An arginine on a strand of the target, a histidine kinase from Stappia sp., lends its positive charge to a site otherwise rich in rings and nonpolar side chains. A nanobody was varied against this site, each trial building on the best design so far. The structures and binding outcomes were all computed, and none was measured.

Target sequence: MRNAFLVLALSIGFPTGSTAFAMDADQRSASGTAQLSAGEIERRRTKLRTQSAGASASRLRADVIELAKLAKAHVADVGPSQAVRDFADREWTRLANGLHLWGVTMTGESWFDMGHPELVGTNASAMSDIEGRYWARLARESAEGTGKAVFSLVFPHPRTRQSATGYHTCFLMPDRIRILCAGAFEDKNG

Starting nanobody: QVQLQESGGGLVQPGGSLRLSCAASGDGFSKYDVGWYRQAPGHQRELVAVKKTDGSTDYTESVKGRFTISRDNARKMVYLQMNSLKPEDTAVYYCNAQRISTRPDYVIPILYWGQGTQVTVSS

Here is the predicted structure of the unmutated complex.
């Protein structure tokens, strides 16, 4: 709101990912998959929203990669401030198979958490999953390319509280400080 | 933040009983689900019991009918009554506080862990 006004006041004179009569074909060529059109982002996001339940581990791994690609493309299309506001919206939070976005900084501070907004601004570096994996560190390693691109975490399943494996992949936001991650859980028996 | 400290572990013969206690400190204890997980050497940490803020409980199948989880929000205590103990129950038992969002589903939960207390069941 106040930050959105500042962003709008500073950059409203330029398109943030497309123009009315020209999508820059050179931008698409130079960035490969990063310059998806708004229509393509919406179409592919809708596929993630309407998928059937019970996805296999291999489909979930592919889906978190896809969601991360779409989120990154959306950031490029509308700019970081608008994209972050959009990621809190139903269009990005009502996805199938537990697909979701979350974020920590390079130093482990939570900056985006739709499930636990009270954690935003706190440092999560000492937080771990059931298996003792430090998920803020793994997110940094994924985003930097210094570890596994897709990493697993084990958390209590929301309904059964049994250990549930999830898959995550992360990228750096344009400021190179915030890390945005896509995650999903295996939905065994539930 | 919540800090957790377990007590009440020890050595007991098969068929015996133990009561584990977990003292919580910090603000907001009543807003967390509480539970017990255990880890035997060479095994993954597994659910034993959870008591949710809505009063419902879940138990892993192998302890159902033998173990009872309870909580006292006024004293910030979590308990695990363990009856009819078997050698297979030998493990380090960890007290846990968790907050799992239902909206959106499957986000990364808040988890806090105690240091663990050893339970050994042997003849």

Residues are numbered sequentially along each chain, not by an antibody scheme. At the start, that arginine, R161, formed a salt bridge with binder D33 in CDR1. The binder's CDR3 loop spread across target G115, H116, F155 and P156, while its framework leaned on target I130. All changes were to the binder, in CDR3 unless noted.

Trial 1 made S101L, replacing a serine that hydrogen-bonded to the backbone of target G115. The design ranked about the same and was not kept. Leucine still touched G115 without the hydrogen bond, suggesting that the bond was dispensable in the starting loop.

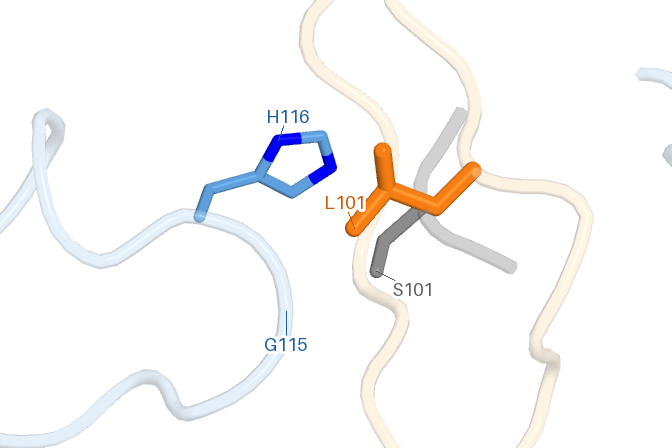
S101L beside target G115 and H116, with the old side chain gray, the new one orange and target residues blue. Only one of the repeated predictions is pictured each time, with dashes for its possible hydrogen bonds; some don't hold up in repeat predictions, and the text doesn't count them.

Trial 2 combined D33Q/V107L/L111Y. D33 had paired with target R161, V107 had touched target H100 and G115, and L111 had rested on target D129, F155 and P156. A large predicted loss followed. No reliable pose emerged, so contacts could not explain the result or single out a change.

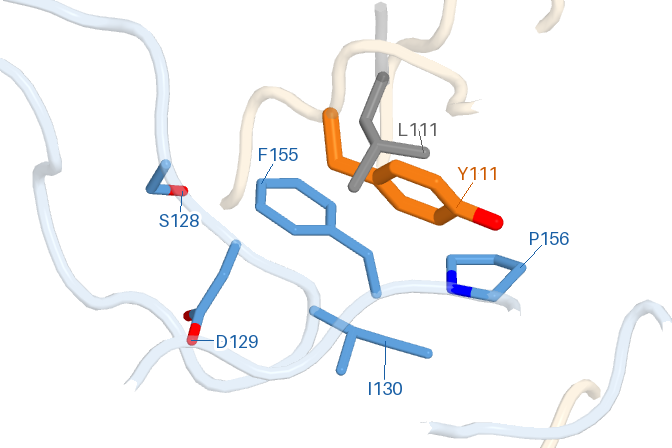
L111Y near target D129, I130, F155 and P156.

In trial 3, I100L altered a side chain lying against target P156, P158 and R161. It was predicted to be tolerated but was not carried forward. Leucine let go of P156, perhaps offset by new contacts of binder R103 with target M114 and binder Y112 with target M127.

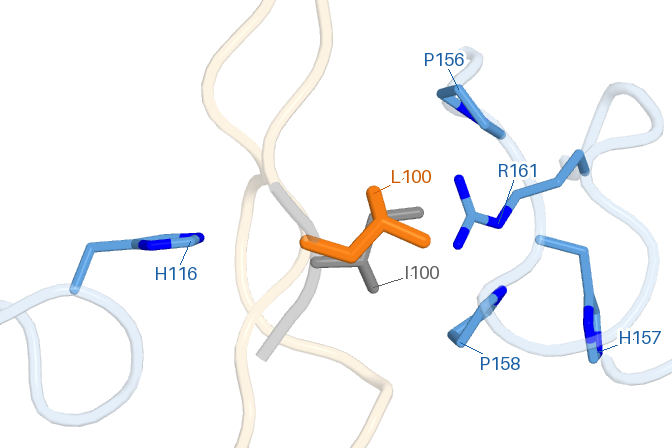
I100L beside target P156, P158 and R161.

Trial 4 introduced D58E/V107S/P109K. D58, in CDR2, had grazed target R159, V107 had met target H100 and G115, and P109 had lain on target F155. The design ranked worse. E58 and K109 formed salt bridges with target R161 and D113 respectively, and the S107 backbone bonded to target H116. However, the binder shifted, and its Y37, V50 and Q98 lost contacts with R161, which may have outweighed the new charge pairs.

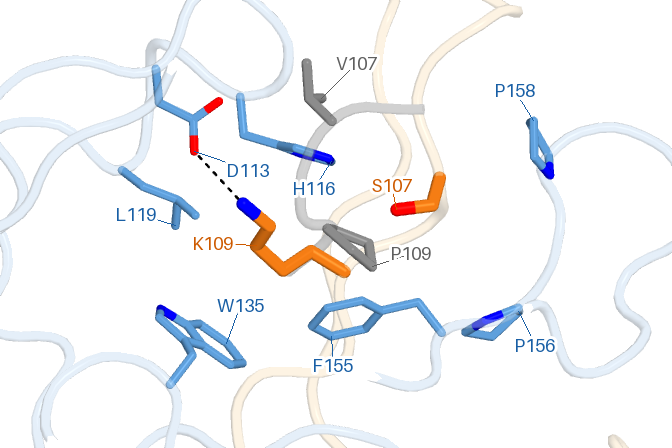
P109K and V107S with target D113, H116, W135 and F155.

Trial 5 tested K31R/I108S/I110A. K31, in CDR1, had no lasting contact, I108 sat among target W102, W135, F155 and H168, and I110 touched target H116 and L119. The ranking hardly moved, and the starting design stayed. S108 kept only a backbone bond to H116, and A110 only the L119 contact. Gains elsewhere, including a bond from binder R45 to the target I130 backbone, may have made up for the lost packing.

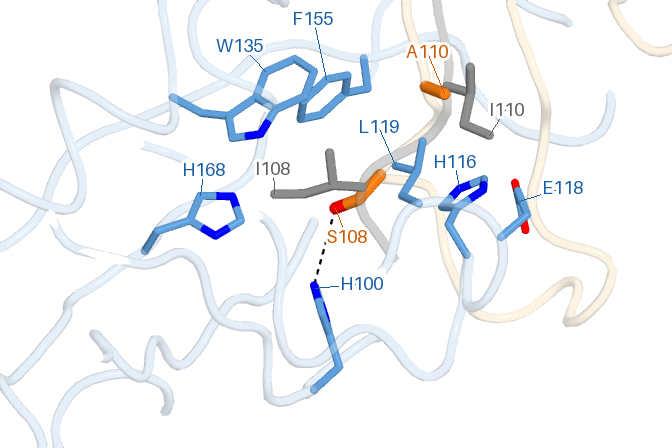
I108S and I110A among target H116, L119, W135 and F155.

Trial 6 made R99F/V107L/P109R. R99 had bonded to target H116 and paired with target E118, V107 had touched target H100 and G115, and P109 had met target F155. The set was predicted to boost binding and became the best design so far. F99 rested on E118, L107 reached target F155, A164 and F185, and R109 formed a salt bridge with target D113 amid target W102, H116 and F155. Binder I108 gained a backbone bond with target P156, while binder I100 lost its packing. Fuller coverage of the aromatic surface may have helped, though no change was isolated.

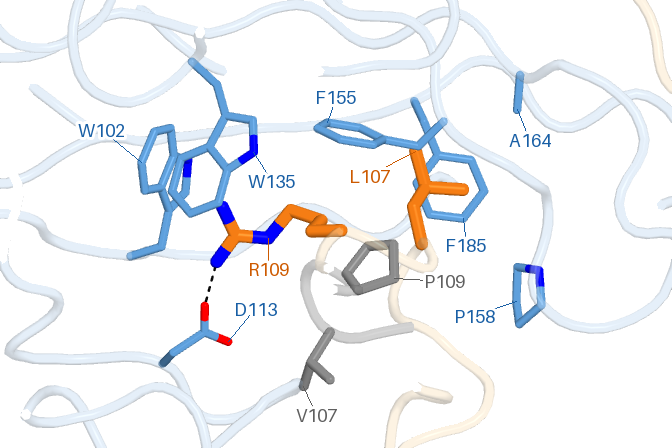
V107L and P109R near target D113, F155 and F185, with the old binder laid onto the new pose.

Trial 7 applied D105R/R109H to an aspartate that skimmed target G98 and F185 and the arginine paired with target D113. Predicted binding was essentially unchanged, and neither change was kept. R105 bonded to the target L95 backbone, while H109 stayed on target H116 and F155 without the salt bridge. That bridge was apparently either unnecessary or compensated for.

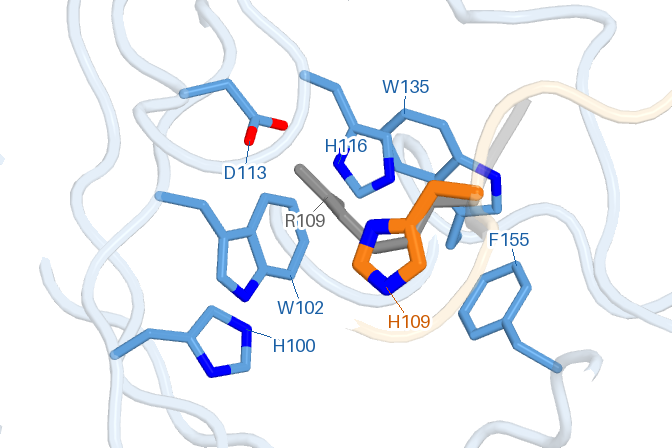
R109H beside target W102, D113, H116 and F155.

In trial 8, I108P/R109P replaced the isoleucine lying on target P156, P158 and R161 and that same D113-paired arginine. The result was superior by the score and was carried forward. The pose shifted: P108 sat on target F155 and F185 with a backbone bond to target H116, the restored P109 met target P156, and binder L107 moved onto target H100. Proline restricts the backbone, so the pair may have steadied a loop shape suited to these rings.

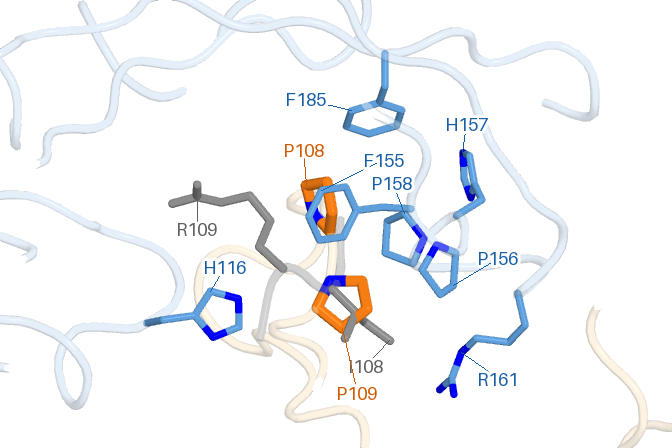
I108P and R109P with target H116, F155, P156 and F185.

Trial 9 made Y106Q, where tyrosine had bonded to the target T93 backbone and leaned on target R94. This ranked better and became the best design so far. Glutamine only brushed target G98, P158 and F185, but binder T102 gained hydrogen bonds to the target G115 backbone, and binder S101 settled against target H116. The benefit was probably indirect, with loss of the bulky ring letting the neighboring stretch seat itself.

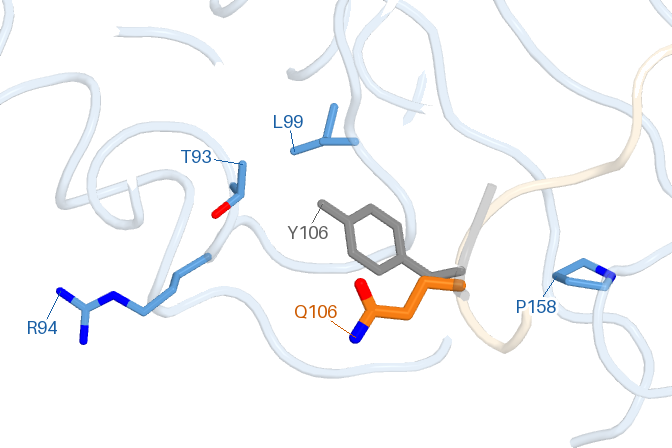
Y106Q near target T93, R94 and P158.

Trial 10 combined S101T/T102P/D105G. S101 and T102 had both bonded to the target G115 backbone, and the D105 backbone to target R159. The changes were predicted to diminish binding greatly. T101 retained only a contact with target H116, and P102 and G105 had no stable partner. Proline lacks both threonine's hydroxyl and a backbone NH, making it a plausible but unisolated cause.

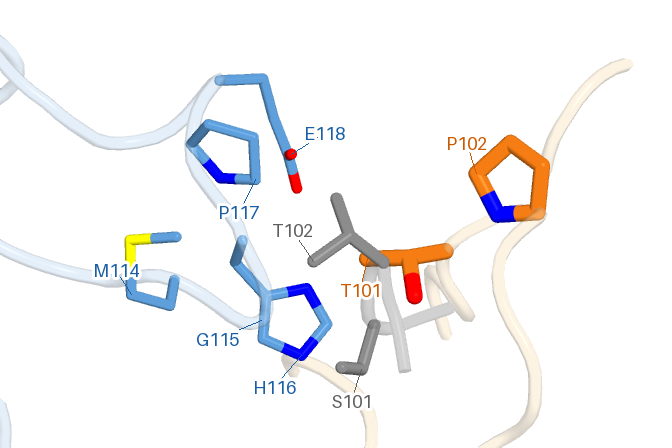
S101T and T102P beside target G115, H116 and P117.

Trial 11 tried D105N alone, at the residue whose backbone bonded to target R159. It ranked level with the best design so far and was set aside. N105 bonded to the target T93 backbone instead. Binder T102 lost its bonds to target G115, but binder R103 came to lie on target G115 and P117, possibly compensating.

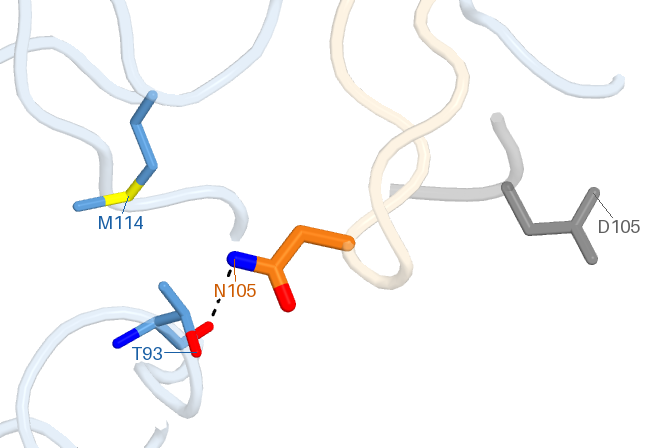
D105N near target T93 and M114, with the old binder laid onto the new pose.

In trial 12, S101M replaced the serine that bonded to target G115 and nestled against target H116. The outcome was a predicted loss. Methionine made only glancing contact with target G115 and E118, and binder T102 came away from target G115 and P117. Leucine had been tolerated here before T102 engaged, so a larger side chain probably became costly only once this stretch lay close to the target.

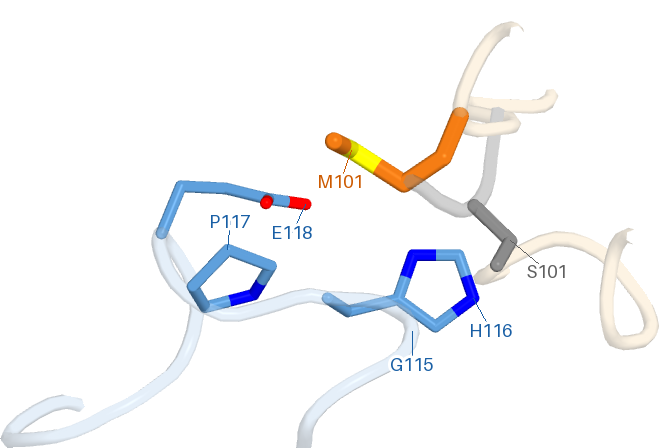
S101M beside target G115, H116, P117 and E118.

Trial 13 introduced S101H/L107I/P109V. S101 had held target G115 and H116, L107 had touched target H100 and M114, and P109 had rested on target P156. The design was far inferior by the score. H101 bonded to both G115 and H116, I107 moved to G115, and V109 to target P158. Binder T102 again lost its hold, suggesting that histidine's bonds could not repay a disturbed loop, although the blame could not be divided.

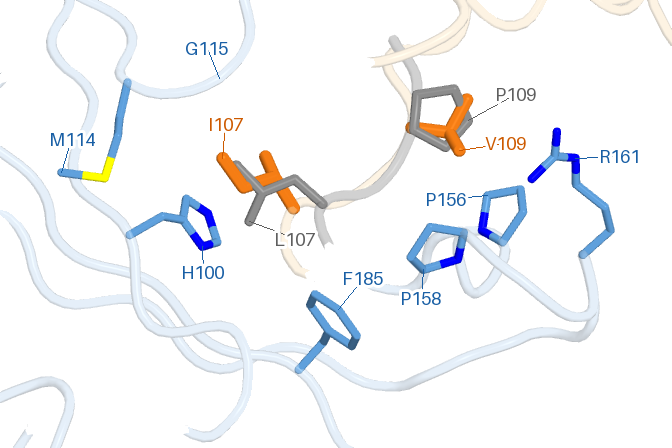
L107I and P109V with target H100, M114, G115, P156 and P158.

Trial 14 made I100E/S101Q/P109Y. I100 had lightly touched target H116 and R161, S101 had bonded to target G115, and P109 had met target P156. This ranked far worse. Y109 reached in among target H100, W135, F155 and H168, but E100 found no steady partner and Q101 made only faint contact. The binder shifted and its T102 bonds to G115 broke, so filling the aromatic patch may have come at the expense of the rest of the loop.

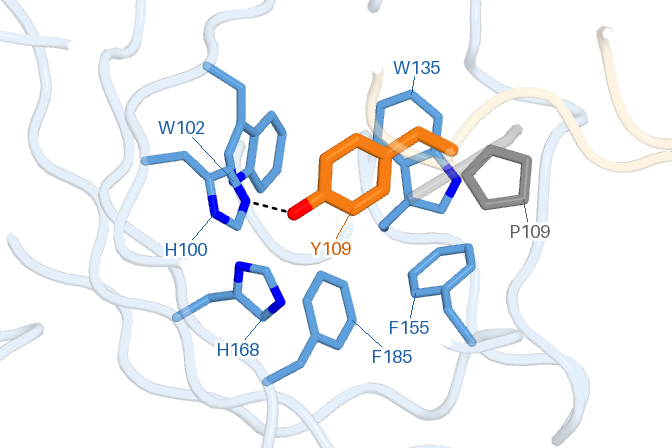
P109Y among target H100, W135, F155 and H168, with the old binder laid onto the new pose.

Trial 15 tested F99R/T102P/P108S. F99 had lain on target E118, T102 had engaged target G115 and P117, and P108 had covered target F155 and F185. The combination was predicted to be severely damaging. R99 regained its E118 salt bridge and S108 bonded to target D113, but the aromatic packing at 108 vanished and P102 scarcely reached G115. The new polar contacts seemingly could not replace those losses.

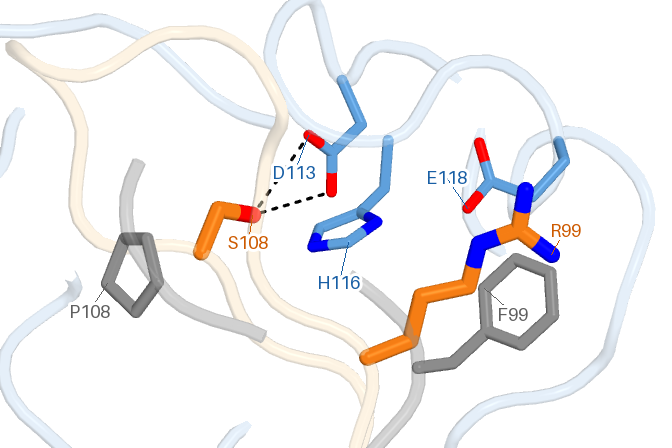
P108S and F99R near target D113, H116 and E118, with the old binder laid onto the new pose.

In trial 16, D33E lengthened the CDR1 acid paired with target R161. The predicted effect was neutral, and aspartate stayed. Glutamate made the same salt bridge, suggesting that the flexible arginine could accommodate either length.

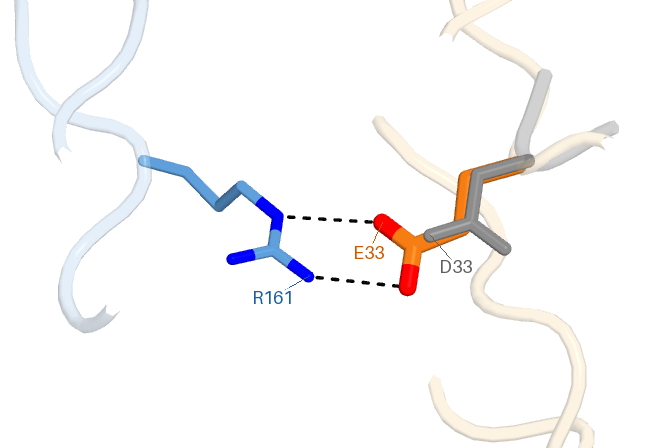
D33E beside target R161.

Trial 17 made L107G, removing a side chain that lay on target H100 and M114. The design ranked worse. The G107 backbone bonded to target D113, but the pose moved, breaking the bonds from binder R45 to target I130 and from binder T102 to target G115. Glycine's flexibility and lack of bulk probably left the loop less well braced.

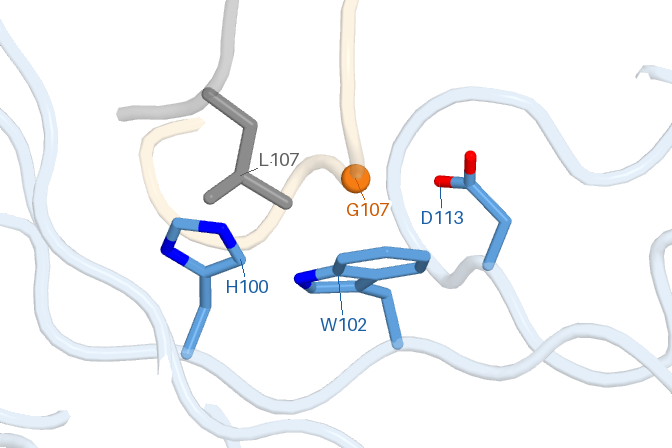
L107G near target H100, W102 and D113, with the old binder laid onto the new pose.

The best design overall came from trial 9 and differed from the start by R99F/Y106Q/V107L/I108P, position 109 having returned to proline. It ranked far better than the start, and its interface was predicted with confidence.

Final nanobody: QVQLQESGGGLVQPGGSLRLSCAASGDGFSKYDVGWYRQAPGHQRELVAVKKTDGSTDYTESVKGRFTISRDNARKMVYLQMNSLKPEDTAVYYCNAQFISTRPDQLPPILYWGQGTQVTVSS

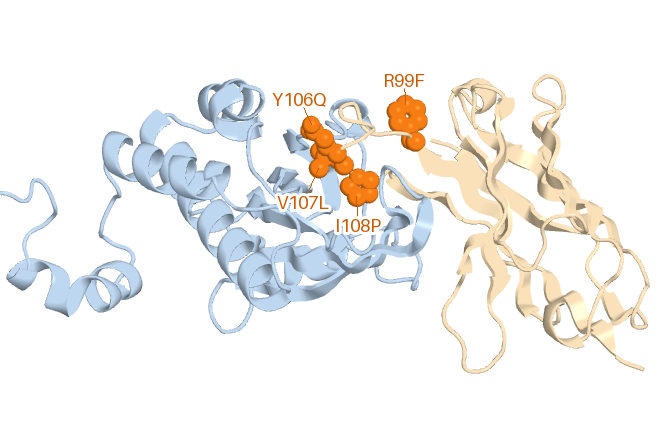
The whole final complex, with the target pale blue, the binder pale orange and side chains that differ from the start as orange spheres.

Against this target, the predictions favored a CDR3 that joined backbone hydrogen bonding to compact nonpolar packing. Small polar residues at binder 101 and 102, serine and threonine, suited the target backbone at G115, and glutamine was preferred to tyrosine at binder 106. Leucine at 107 and prolines at 108 and 109 covered target H100, M114, F155, P156 and F185, with phenylalanine at 99 on target E118, although these residues won only in combinations. Around them, either acid at binder 33 paired with target R161, binder I110 and L111 added nonpolar contact, and framework Y37, R45 and W113 gathered on target I130.

In this loop arrangement, the predictions disfavored methionine at binder 101, glycine at 107, and combinations that enlarged 101 or put proline at 102. An added salt bridge or hydrogen bond was no assurance of a predicted gain, especially when neighboring residues lost their hold on the target.